Student: The target is a Bacterial toxin 44 domain-containing protein from Gammaproteobacteria.

Target sequence: MKYYPYAPPDVSLDKNMEEAKSQSKLPSALLFYGWFYLKVRNKGDWDFKQGQSQYESFGNFHYGAVGTAAGIPAEVLLRAAGAAQRVAGTTSENFNNWWSESPYGDDPVDQVWITAGIEYAKSKGY

Starting binder: MTKKMRKKFERIYDKVKKYSGDDLSKDELKEILNQFEEGYEKSNLSDETLVQILSLVLILRNI

Folding the sequences together gives this model.
């Protein structure tokens, strides 16, 4: 792993990865996604972009890392980011589509940070 | 979209809405469902992969 973004001072990514792994053991996808939503929603503990643009790269990195720690495949994490951009209406023709090739409708810079977070989690044994 | 896949997606949507003070708008839900249909029609992705992707989209409206 070559890049680690500027992080908020009171956030432990490694602790959050452990929590995500534990929650992935919930008996159903319903329970897991409900928990994950509560973390990332507006004003949730993992809402790093709210009014703090210097943490945008960390937000993407964190998403890739905790998603990987939860056992979500890299392909799913990366495509979902592009699908979210398409739902928001913020795609570009040059970014392809979430159902086709990289960067799946997402900004390539965001995909780089998500990928770096995925690789960080893998380096920690996830 | 298969009936099984739609049912899985709708259950996740209901869970997210139940916990949420930040409900999806009707326009957002409509667009997510349109993306389900498009991905199903245009991709070789498995039904399970599609459900995982679009379940995350419900969660990640501002990635």
């Amino acid at each position: 792993m070559k890049y680690y973004p500027y992080a908020p001072p009171d956030v432990s990514l490694d602790k959050n990865m452990e929590e995500a792994k534990s929650q992935s053991k919930l008996p159903s996808a319903l329970l897991f996604y409900g928990w994950f939503y509560l973390k990332v929603r507006n004003k949730g503990d993992w809402d790093f972009k709210q009014g703090q643009s210097q943490y945008e790269s960390f937000g993407n990195f964190h998403y890739g890392a905790v998603g990987t720690a939860a056992g979500i495949p890299a392909e799913v994490l990366l495509r979902a980011a592009g699908a979210a951009q398409r739902v928001a209406g913020t795609t570009s023709e040059n970014f392809n589509n979430w159902w086709s090739e990289s960067p799946y409708g997402d900004d390539p810079v965001d995909q780089v940070w998500i990928t770096a977070g995925i690789e960080y989690a893998k380096s920690k044994g996830y | 979209m298969t009936k099984k896949m739609r049912k899985k997606f709708e259950r996740i949507y209901d869970k997210v809405k139940k916990y949420s003070g930040d409900d999806l708008s009707k326009d957002e839900l409509k667009e997510i469902l349109n993306q389900f249909e498009e991905g199903y029609e245009k991709s070789n992705l498995s039904d399970e992969t599609l459900v995982q992707i679009l379940s995350l989209v419900l969660i990640l409206r501002n990635i």

All structures and binding outcomes here are computed, not measured.

Would p.Val16Ile, p.Gln35Tyr and p.Leu60Tyr together strengthen the binder's grip?

Tutor: No, the predicted grip weakens, so the starting binder remains the parent, the best design so far. Binder Ile16 still lies against target Tyr37. The new tyrosines reach further, Tyr35 to target Trp99 and Tyr60 to target Phe36 and Val40, but Gln35's hydrogen bonds to target Arg86 and Trp98 disappear. That loss may matter, though no substitution is tested alone.

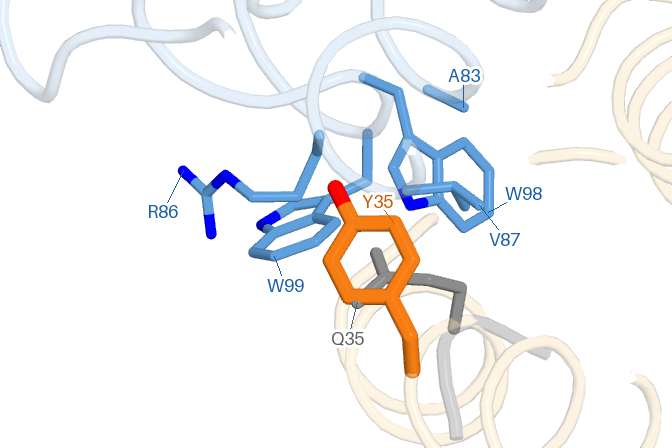
The p.Gln35Tyr site, with the old side chain gray, the new one orange, and target residues including Arg86, Trp98 and Trp99 blue. In every panel, a dashed line is a polar contact in that particular model; the description keeps to bonds found in a majority of the models.

Student: Does p.Arg11Ser reduce the binder's affinity?

Tutor: No, predicted affinity stays about the same, and the parent is kept. Binder Arg11 only grazes target Leu30, whereas the shorter serine rests against it. Neither this nor a new hydrogen bond from the binder's Ile63 backbone to target Lys49 brings a clear benefit.

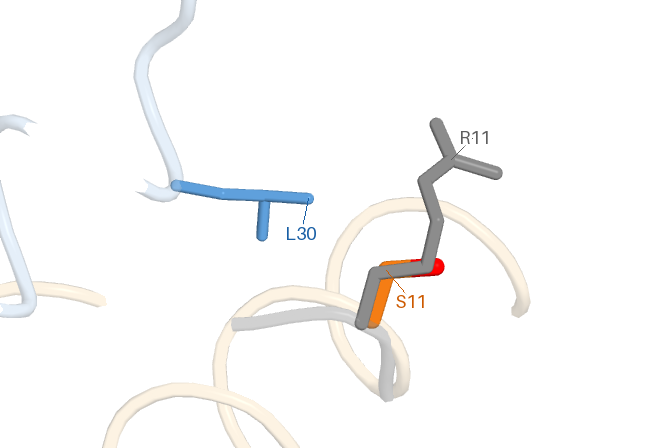
Binder substitution p.Arg11Ser beside target Leu30.

Student: Can you tell me whether p.Gly39Ala improves or worsens binding?

Tutor: Neither; it looks neutral in the prediction and is not retained. The added methyl group in helix 2 settles against target Trp98 and Trp99, which glycine hardly reaches. Binder Leu45 also gains contact with target Trp99 while binder Lys42 loses it, so gains and losses may cancel.

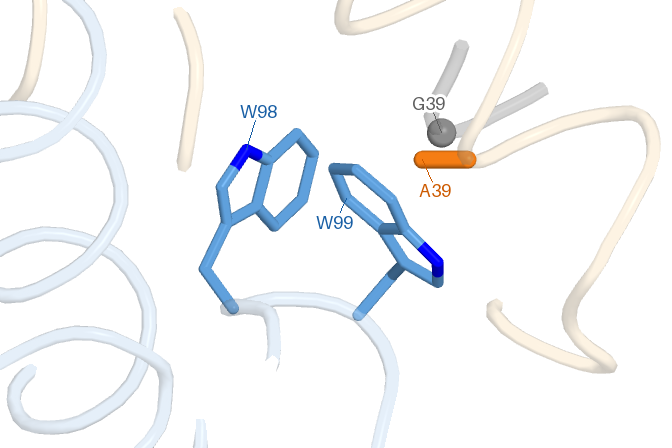
Binder substitution p.Gly39Ala beside target Trp98 and Trp99.

Student: Would p.Asp22Gln with p.Gly39Phe tighten the grip?

Tutor: No, the modelled grip loosens, and both are dropped. Binder Gln22 forms a hydrogen bond to target Tyr37, which aspartate only brushes. Binder Phe39 meets target Trp99 but, unlike alanine, does not pack against Trp98. Its ring may be too bulky here, although either substitution could be responsible.

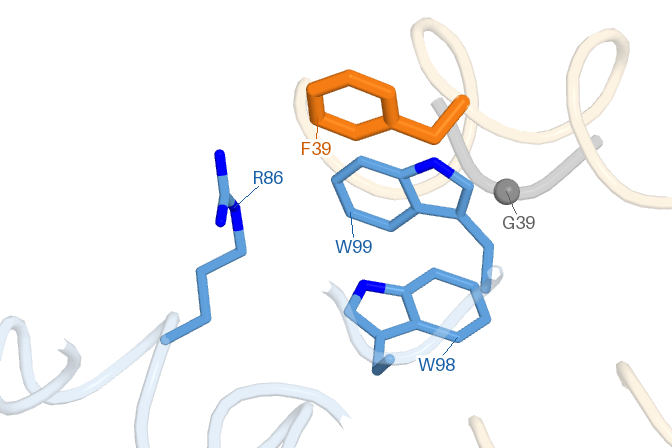
Binder substitution p.Gly39Phe with target Arg86, Trp98 and Trp99.

Student: Do p.Asp22Leu and p.Asn62Gly reduce affinity?

Tutor: No, they raise predicted affinity, and this design becomes the parent. Leu22 replaces a charged loop residue with a hydrophobic one that lies against target Tyr37, a plausible match for an aromatic ring. Binder Gly62 makes little contact, but its neighbour Ile63 now meets target Arg41, perhaps helped by glycine's flexibility. The credit belongs to the pair.

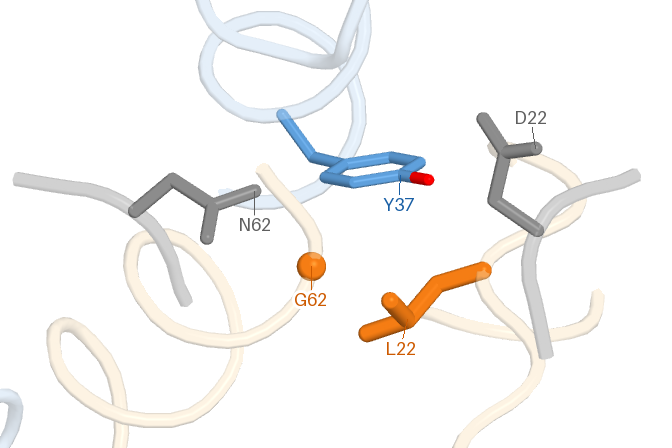
Substitutions p.Asp22Leu and p.Asn62Gly with target Tyr37, the old binder overlaid on the new pose.

Student: Do p.Lys42Ser, p.Gln52Ile and p.Arg61Leu improve or worsen binding?

Tutor: They worsen predicted binding greatly, so the parent stands. Binder Ser42 and Ile52 keep their respective target partners, Trp99 and Val76, and binder Leu61 adds target Ala84 to Val87. Elsewhere, binder Ile53 loses target Val76, and binder Ile63 exchanges packing against target Val40 and Arg41 for a backbone hydrogen bond to Tyr37. These shifts do not readily explain so large a decline.

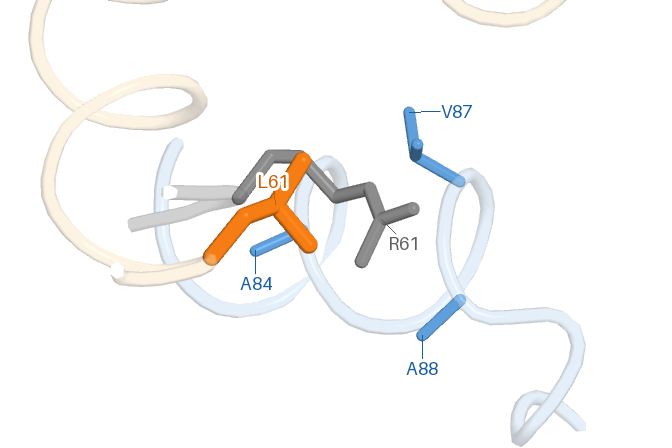
Binder substitution p.Arg61Leu with target Ala84, Val87 and Ala88.

Student: Would p.Ser20Ile, p.Ser55Arg and p.Gly62Ser strengthen the hold?

Tutor: No, computed binding stays roughly where it is, and none is kept. Binder Ile20 retains target Gly34 and Tyr37 but loses Leu38, while binder Ser62 picks up target Tyr37. Despite its length and charge, binder Arg55 touches only target Tyr33, just as serine does.

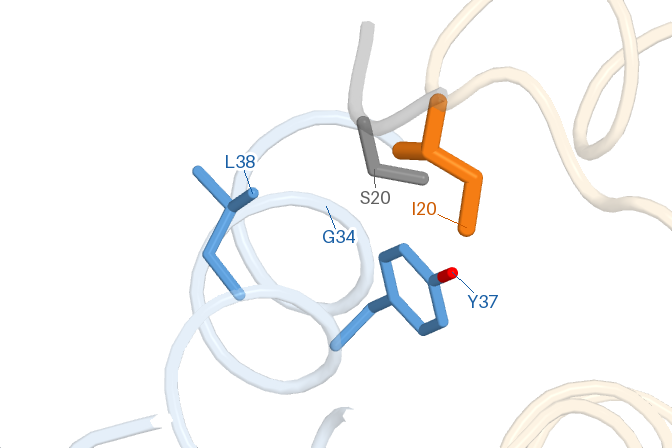
Binder substitution p.Ser20Ile with target Gly34, Tyr37 and Leu38.

Student: Do p.Ser20Asp, p.Gln52Met and p.Leu56Trp lower affinity?

Tutor: Yes, predicted affinity falls, and the parent stays. Binder Asp20 gains a salt bridge to target Arg41 but gives up Gly34, Tyr37 and Leu38. Binder Met52 adds target Ile72 and Pro73, while binder Trp56 gains target Phe32 and Tyr63 and loses Val76. Leucine may fit that hydrophobic pocket better, or the charge at position 20 may be costly.

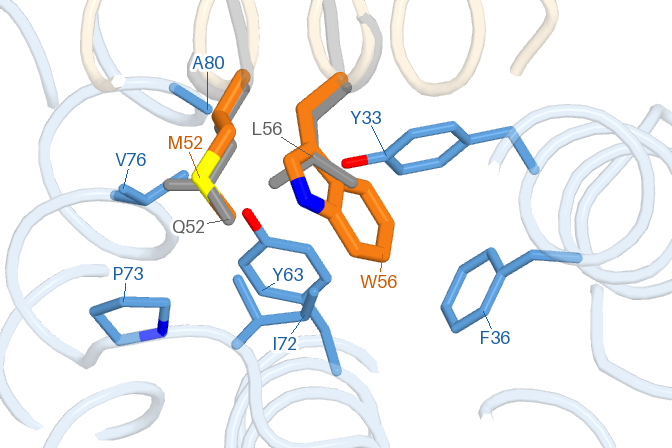
Substitutions p.Leu56Trp and p.Gln52Met among target Tyr33, Phe36, Tyr63, Ile72, Pro73 and Val76.

Student: Can you tell me whether p.Ser55Tyr helps or harms binding?

Tutor: It improves predicted binding greatly and gives the new parent. Serine at this helix 3 position reaches only target Tyr33, whereas tyrosine also covers target Ala29 and Leu30. Its ring probably buries a hydrophobic patch that serine leaves open. Other contacts shift too, with binder Ser43 and Leu45 meeting target Trp99, but this substitution alone accounts for the gain.

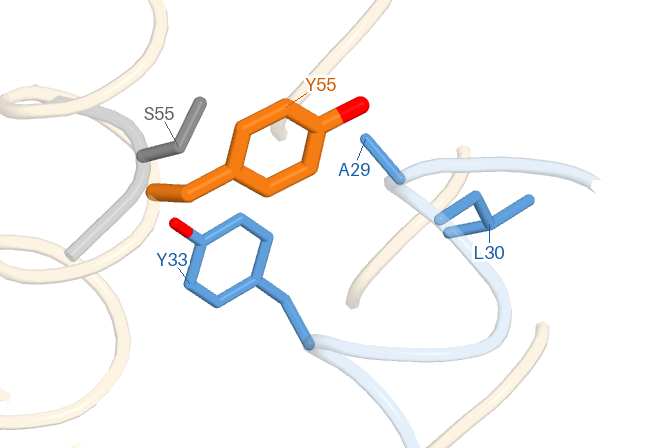
Binder substitution p.Ser55Tyr with target Ala29, Leu30 and Tyr33.

Student: Would p.Val16Met, p.Ser20Tyr and p.Ile63Gln strengthen the grip?

Tutor: Yes, modelled binding strengthens, and all three pass into the parent. In helix 1, Met16 extends beyond target Leu30 to Tyr33 and Gly34, and binder Tyr20 adds target Leu30 and Leu38 to Gly34. Glycine has no side chain, so larger binder residues may fill the space above it. Binder Gln63 trades packing against target Val40 and Arg41 for a backbone hydrogen bond to Tyr37. The individual contributions remain unresolved.

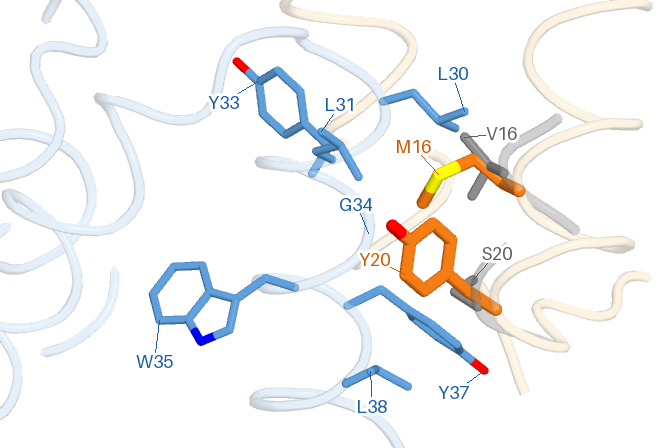
Substitutions p.Ser20Tyr and p.Val16Met with target Leu30, Tyr33, Gly34 and Leu38.

Student: Do p.Lys15Gln and p.Thr49Asp reduce affinity?

Tutor: No, expected affinity is much the same, and neither is adopted. Binder Gln15 rests on target Leu30 as lysine does, suggesting that the charge is dispensable. Binder Asp49 makes fuller contact with target Val76 than threonine does, but binder Gln52 loses that same partner.

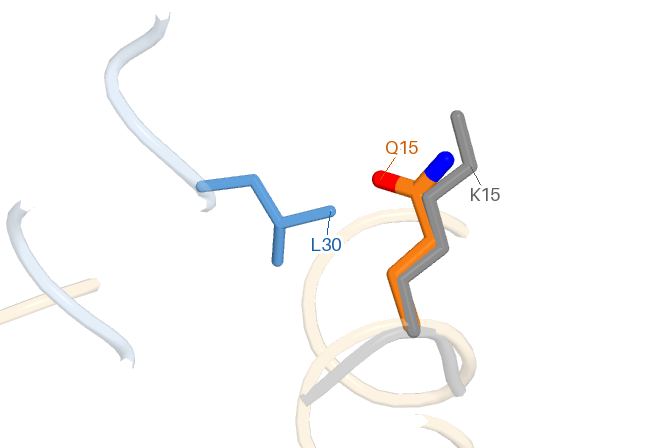
Binder substitution p.Lys15Gln beside target Leu30.

Student: Is binding better or worse with p.Gln35Glu, p.Thr49Asp and p.Arg61Met?

Tutor: Neither; the prediction is neutral, so the parent remains. Binder Glu35 keeps the hydrogen bond to target Trp98 and adds a salt bridge to Arg86, whose benefit may be offset by the cost of stripping water from the charges. Binder Asp49 again meets target Val76, and binder Met61 keeps arginine's partners.

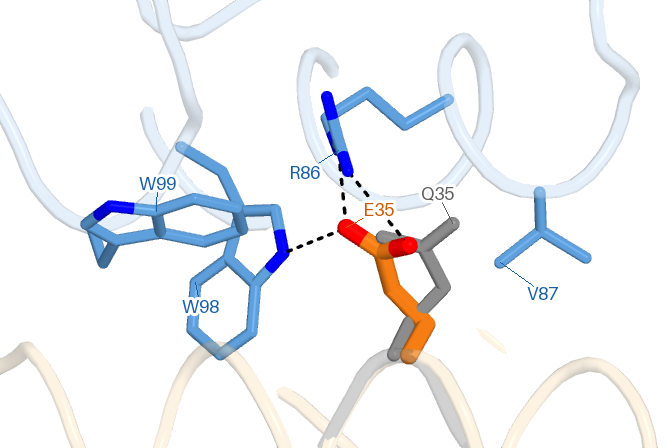
Binder substitution p.Gln35Glu with target Arg86, Val87 and Trp98.

Student: Would p.Ser43Leu with p.Gln63Met give a firmer grip?

Tutor: No, predicted binding hardly moves, and both are left behind. Binder Leu43 reaches target Arg79, Trp98 and Trp99, where serine only skims Trp99. However, binder Leu45 loses target Arg79 and Trp99, so one leucine seems to replace the other. Binder Met63 swaps the backbone hydrogen bond to target Tyr37 for contact with Val40.

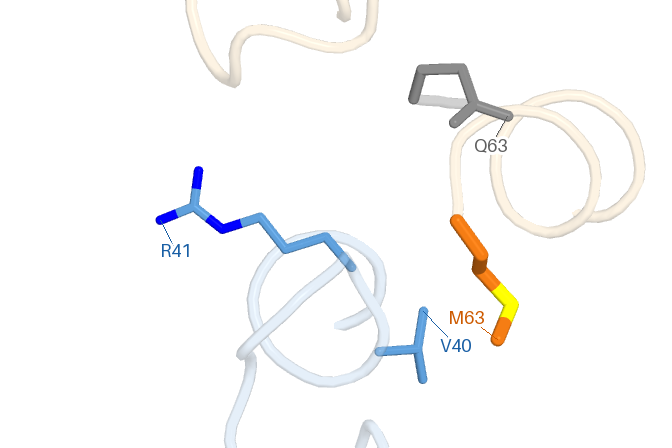
Substitution p.Gln63Met with target Val40 and Arg41, the old binder overlaid on the new pose.

Student: Does p.Arg61Met alone reduce affinity?

Tutor: No, it leaves computed affinity about as it is, and the parent keeps arginine. Both side chains lie along target Ala84, Val87 and Ala88. This suggests that the patch uses arginine's hydrocarbon stem, which methionine can mimic, more than its charge.

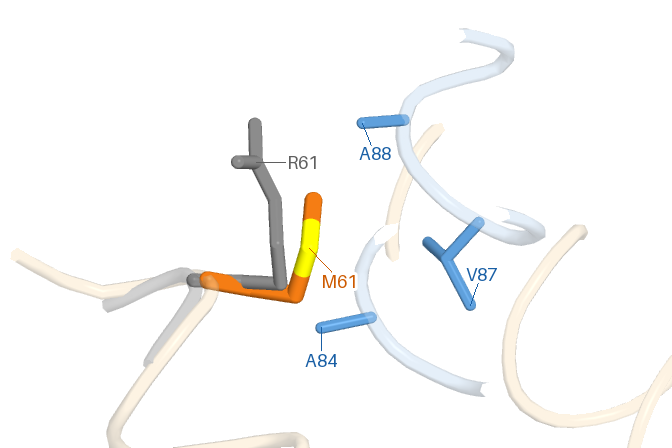
Binder substitution p.Arg61Met with target Ala84, Val87 and Ala88.

Student: Do p.Met5Phe, p.Tyr20Val and p.Lys42Asn improve or worsen binding?

Tutor: Neither, by prediction, so the parent is unchanged. Binder position 5 has no stable target contact either way, and Asn42 keeps lysine's contact with target Trp99. Binder Val20 loses target Leu30 but gains Tyr37, while binder Tyr19 picks up target Leu30, Leu31 and Gly34, possibly compensating.

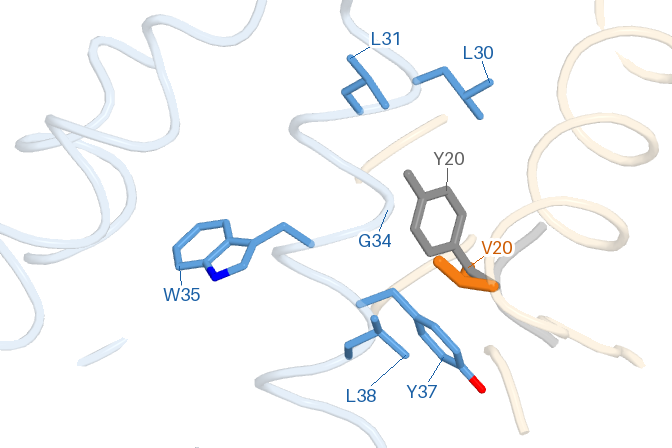
Binder substitution p.Tyr20Val with target Leu30, Gly34, Tyr37 and Leu38.

Student: Would p.Tyr55Trp strengthen the binder's hold?

Tutor: No, it weakens the predicted hold, and tyrosine stays. Tryptophan touches the same target residues, Ala29, Leu30 and Tyr33. Across the interface, however, binder Gln35 loses its hydrogen bond to target Trp98, and binder Glu28 and Glu31 leave target Val87. The larger ring may nudge the whole binder out of its fit.

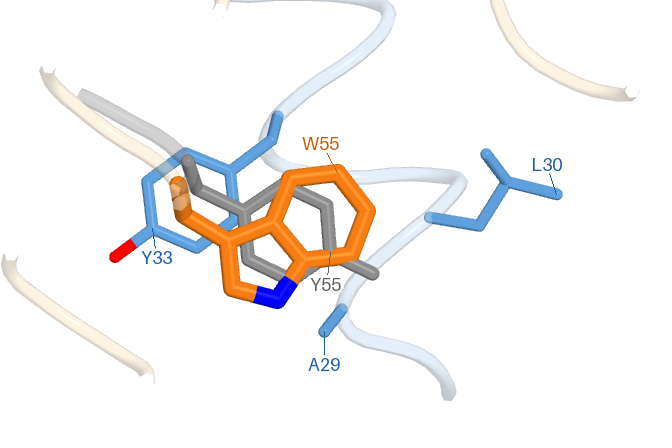
Binder substitution p.Tyr55Trp with target Ala29, Leu30 and Tyr33.

Student: Do p.Tyr20Asn, p.Glu38Leu and p.Tyr55Arg lower affinity?

Tutor: Yes, modelled affinity drops, and none is carried forward. Binder Leu38 still meets target Trp99, but binder Asn20 and Met16 both lose target Leu30. Binder Arg55 keeps only target Tyr33, giving up Ala29 and Leu30. Uncovering that hydrophobic patch is a likely cause, though no single substitution can be blamed.

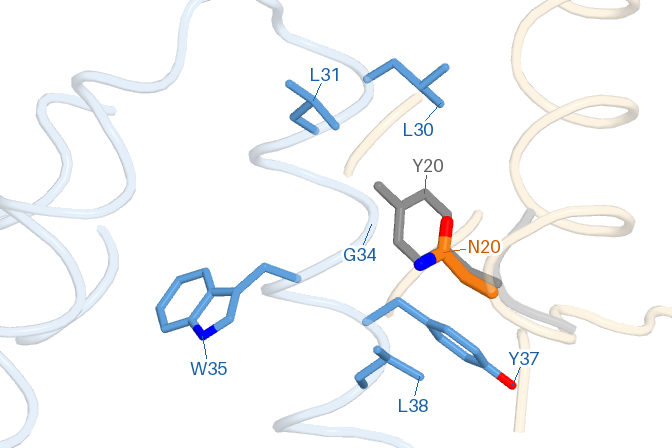
Binder substitution p.Tyr20Asn with target Leu30, Gly34 and Leu38.

Student: Can you tell me whether p.Tyr20Val with p.Gln35Glu improves or worsens binding?

Tutor: Neither; the pair is predicted to be neutral and is not kept. Binder Val20 again trades target Leu30 for Tyr37, with binder Tyr19 covering the vacated surface. Binder Glu35 again forms a salt bridge to target Arg86, without an evident net gain.

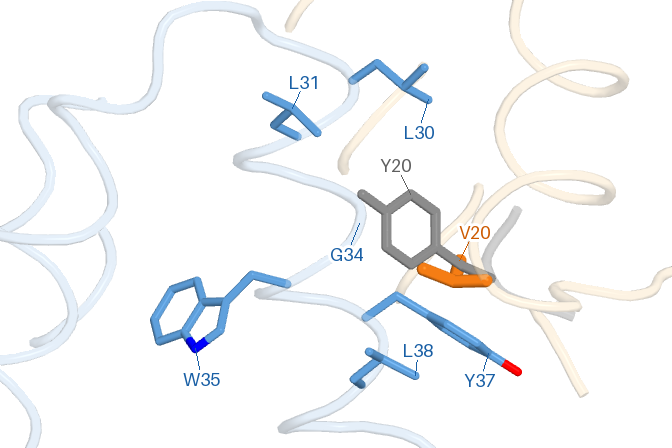
Binder substitution p.Tyr20Val near target Leu30, Leu31, Gly34, Tyr37 and Leu38.

Student: Which design is best overall?

Tutor: The one carrying p.Val16Met, p.Ser20Tyr, p.Asp22Leu, p.Ser55Tyr, p.Asn62Gly and p.Ile63Gln. Its predicted binding is far better than the starting binder's, and its interface is modelled with confidence.

Final binder: MTKKMRKKFERIYDKMKKYYGLDLSKDELKEILNQFEEGYEKSNLSDETLVQILYLVLILRGQ

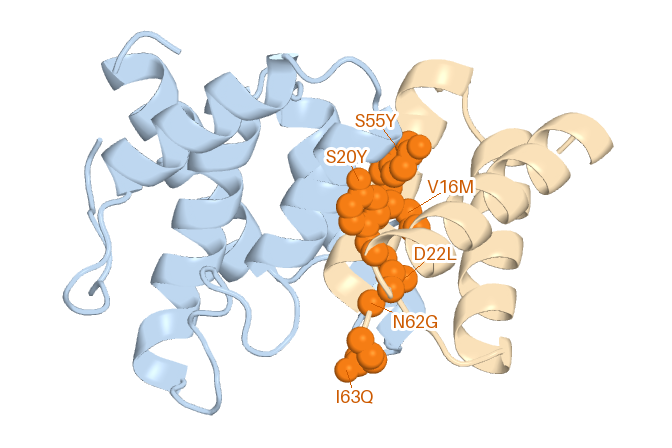
The final complex, with the target pale blue, the binder pale orange and side chains that differ from the start as orange spheres.

Student: What does this target want from a binder?

Tutor: The predictions favor hydrophobic cover over the target helix running from Ala29 to Leu38. Tyrosine at binder position 55 is the clearest preference. Binder Met16, Tyr20 and Leu22 extend that cover, although each arrives with other substitutions, and valine appears tolerable at 20.

In helix 3, the binder's aliphatic Ile53, Leu56, Val57, Ile59 and Leu60 form the centre of the interface, against target residues including Phe36, Tyr63, Val76 and Ala80. Binder position 35 suits glutamine or glutamate, which can hydrogen bond to target Trp98, and position 61 suits a long side chain such as arginine or methionine.

The predictions disfavor serine or tryptophan in place of binder Tyr55, and probably arginine too. Designs with bulky aromatics at 35, 39, 56 or 60, or with Ser42, Ile52 and Leu61 together, also fare worse, though that evidence comes only from combined substitutions. An added contact or salt bridge often brings no predicted gain, so each is best judged alongside what the rest of the binder gives up.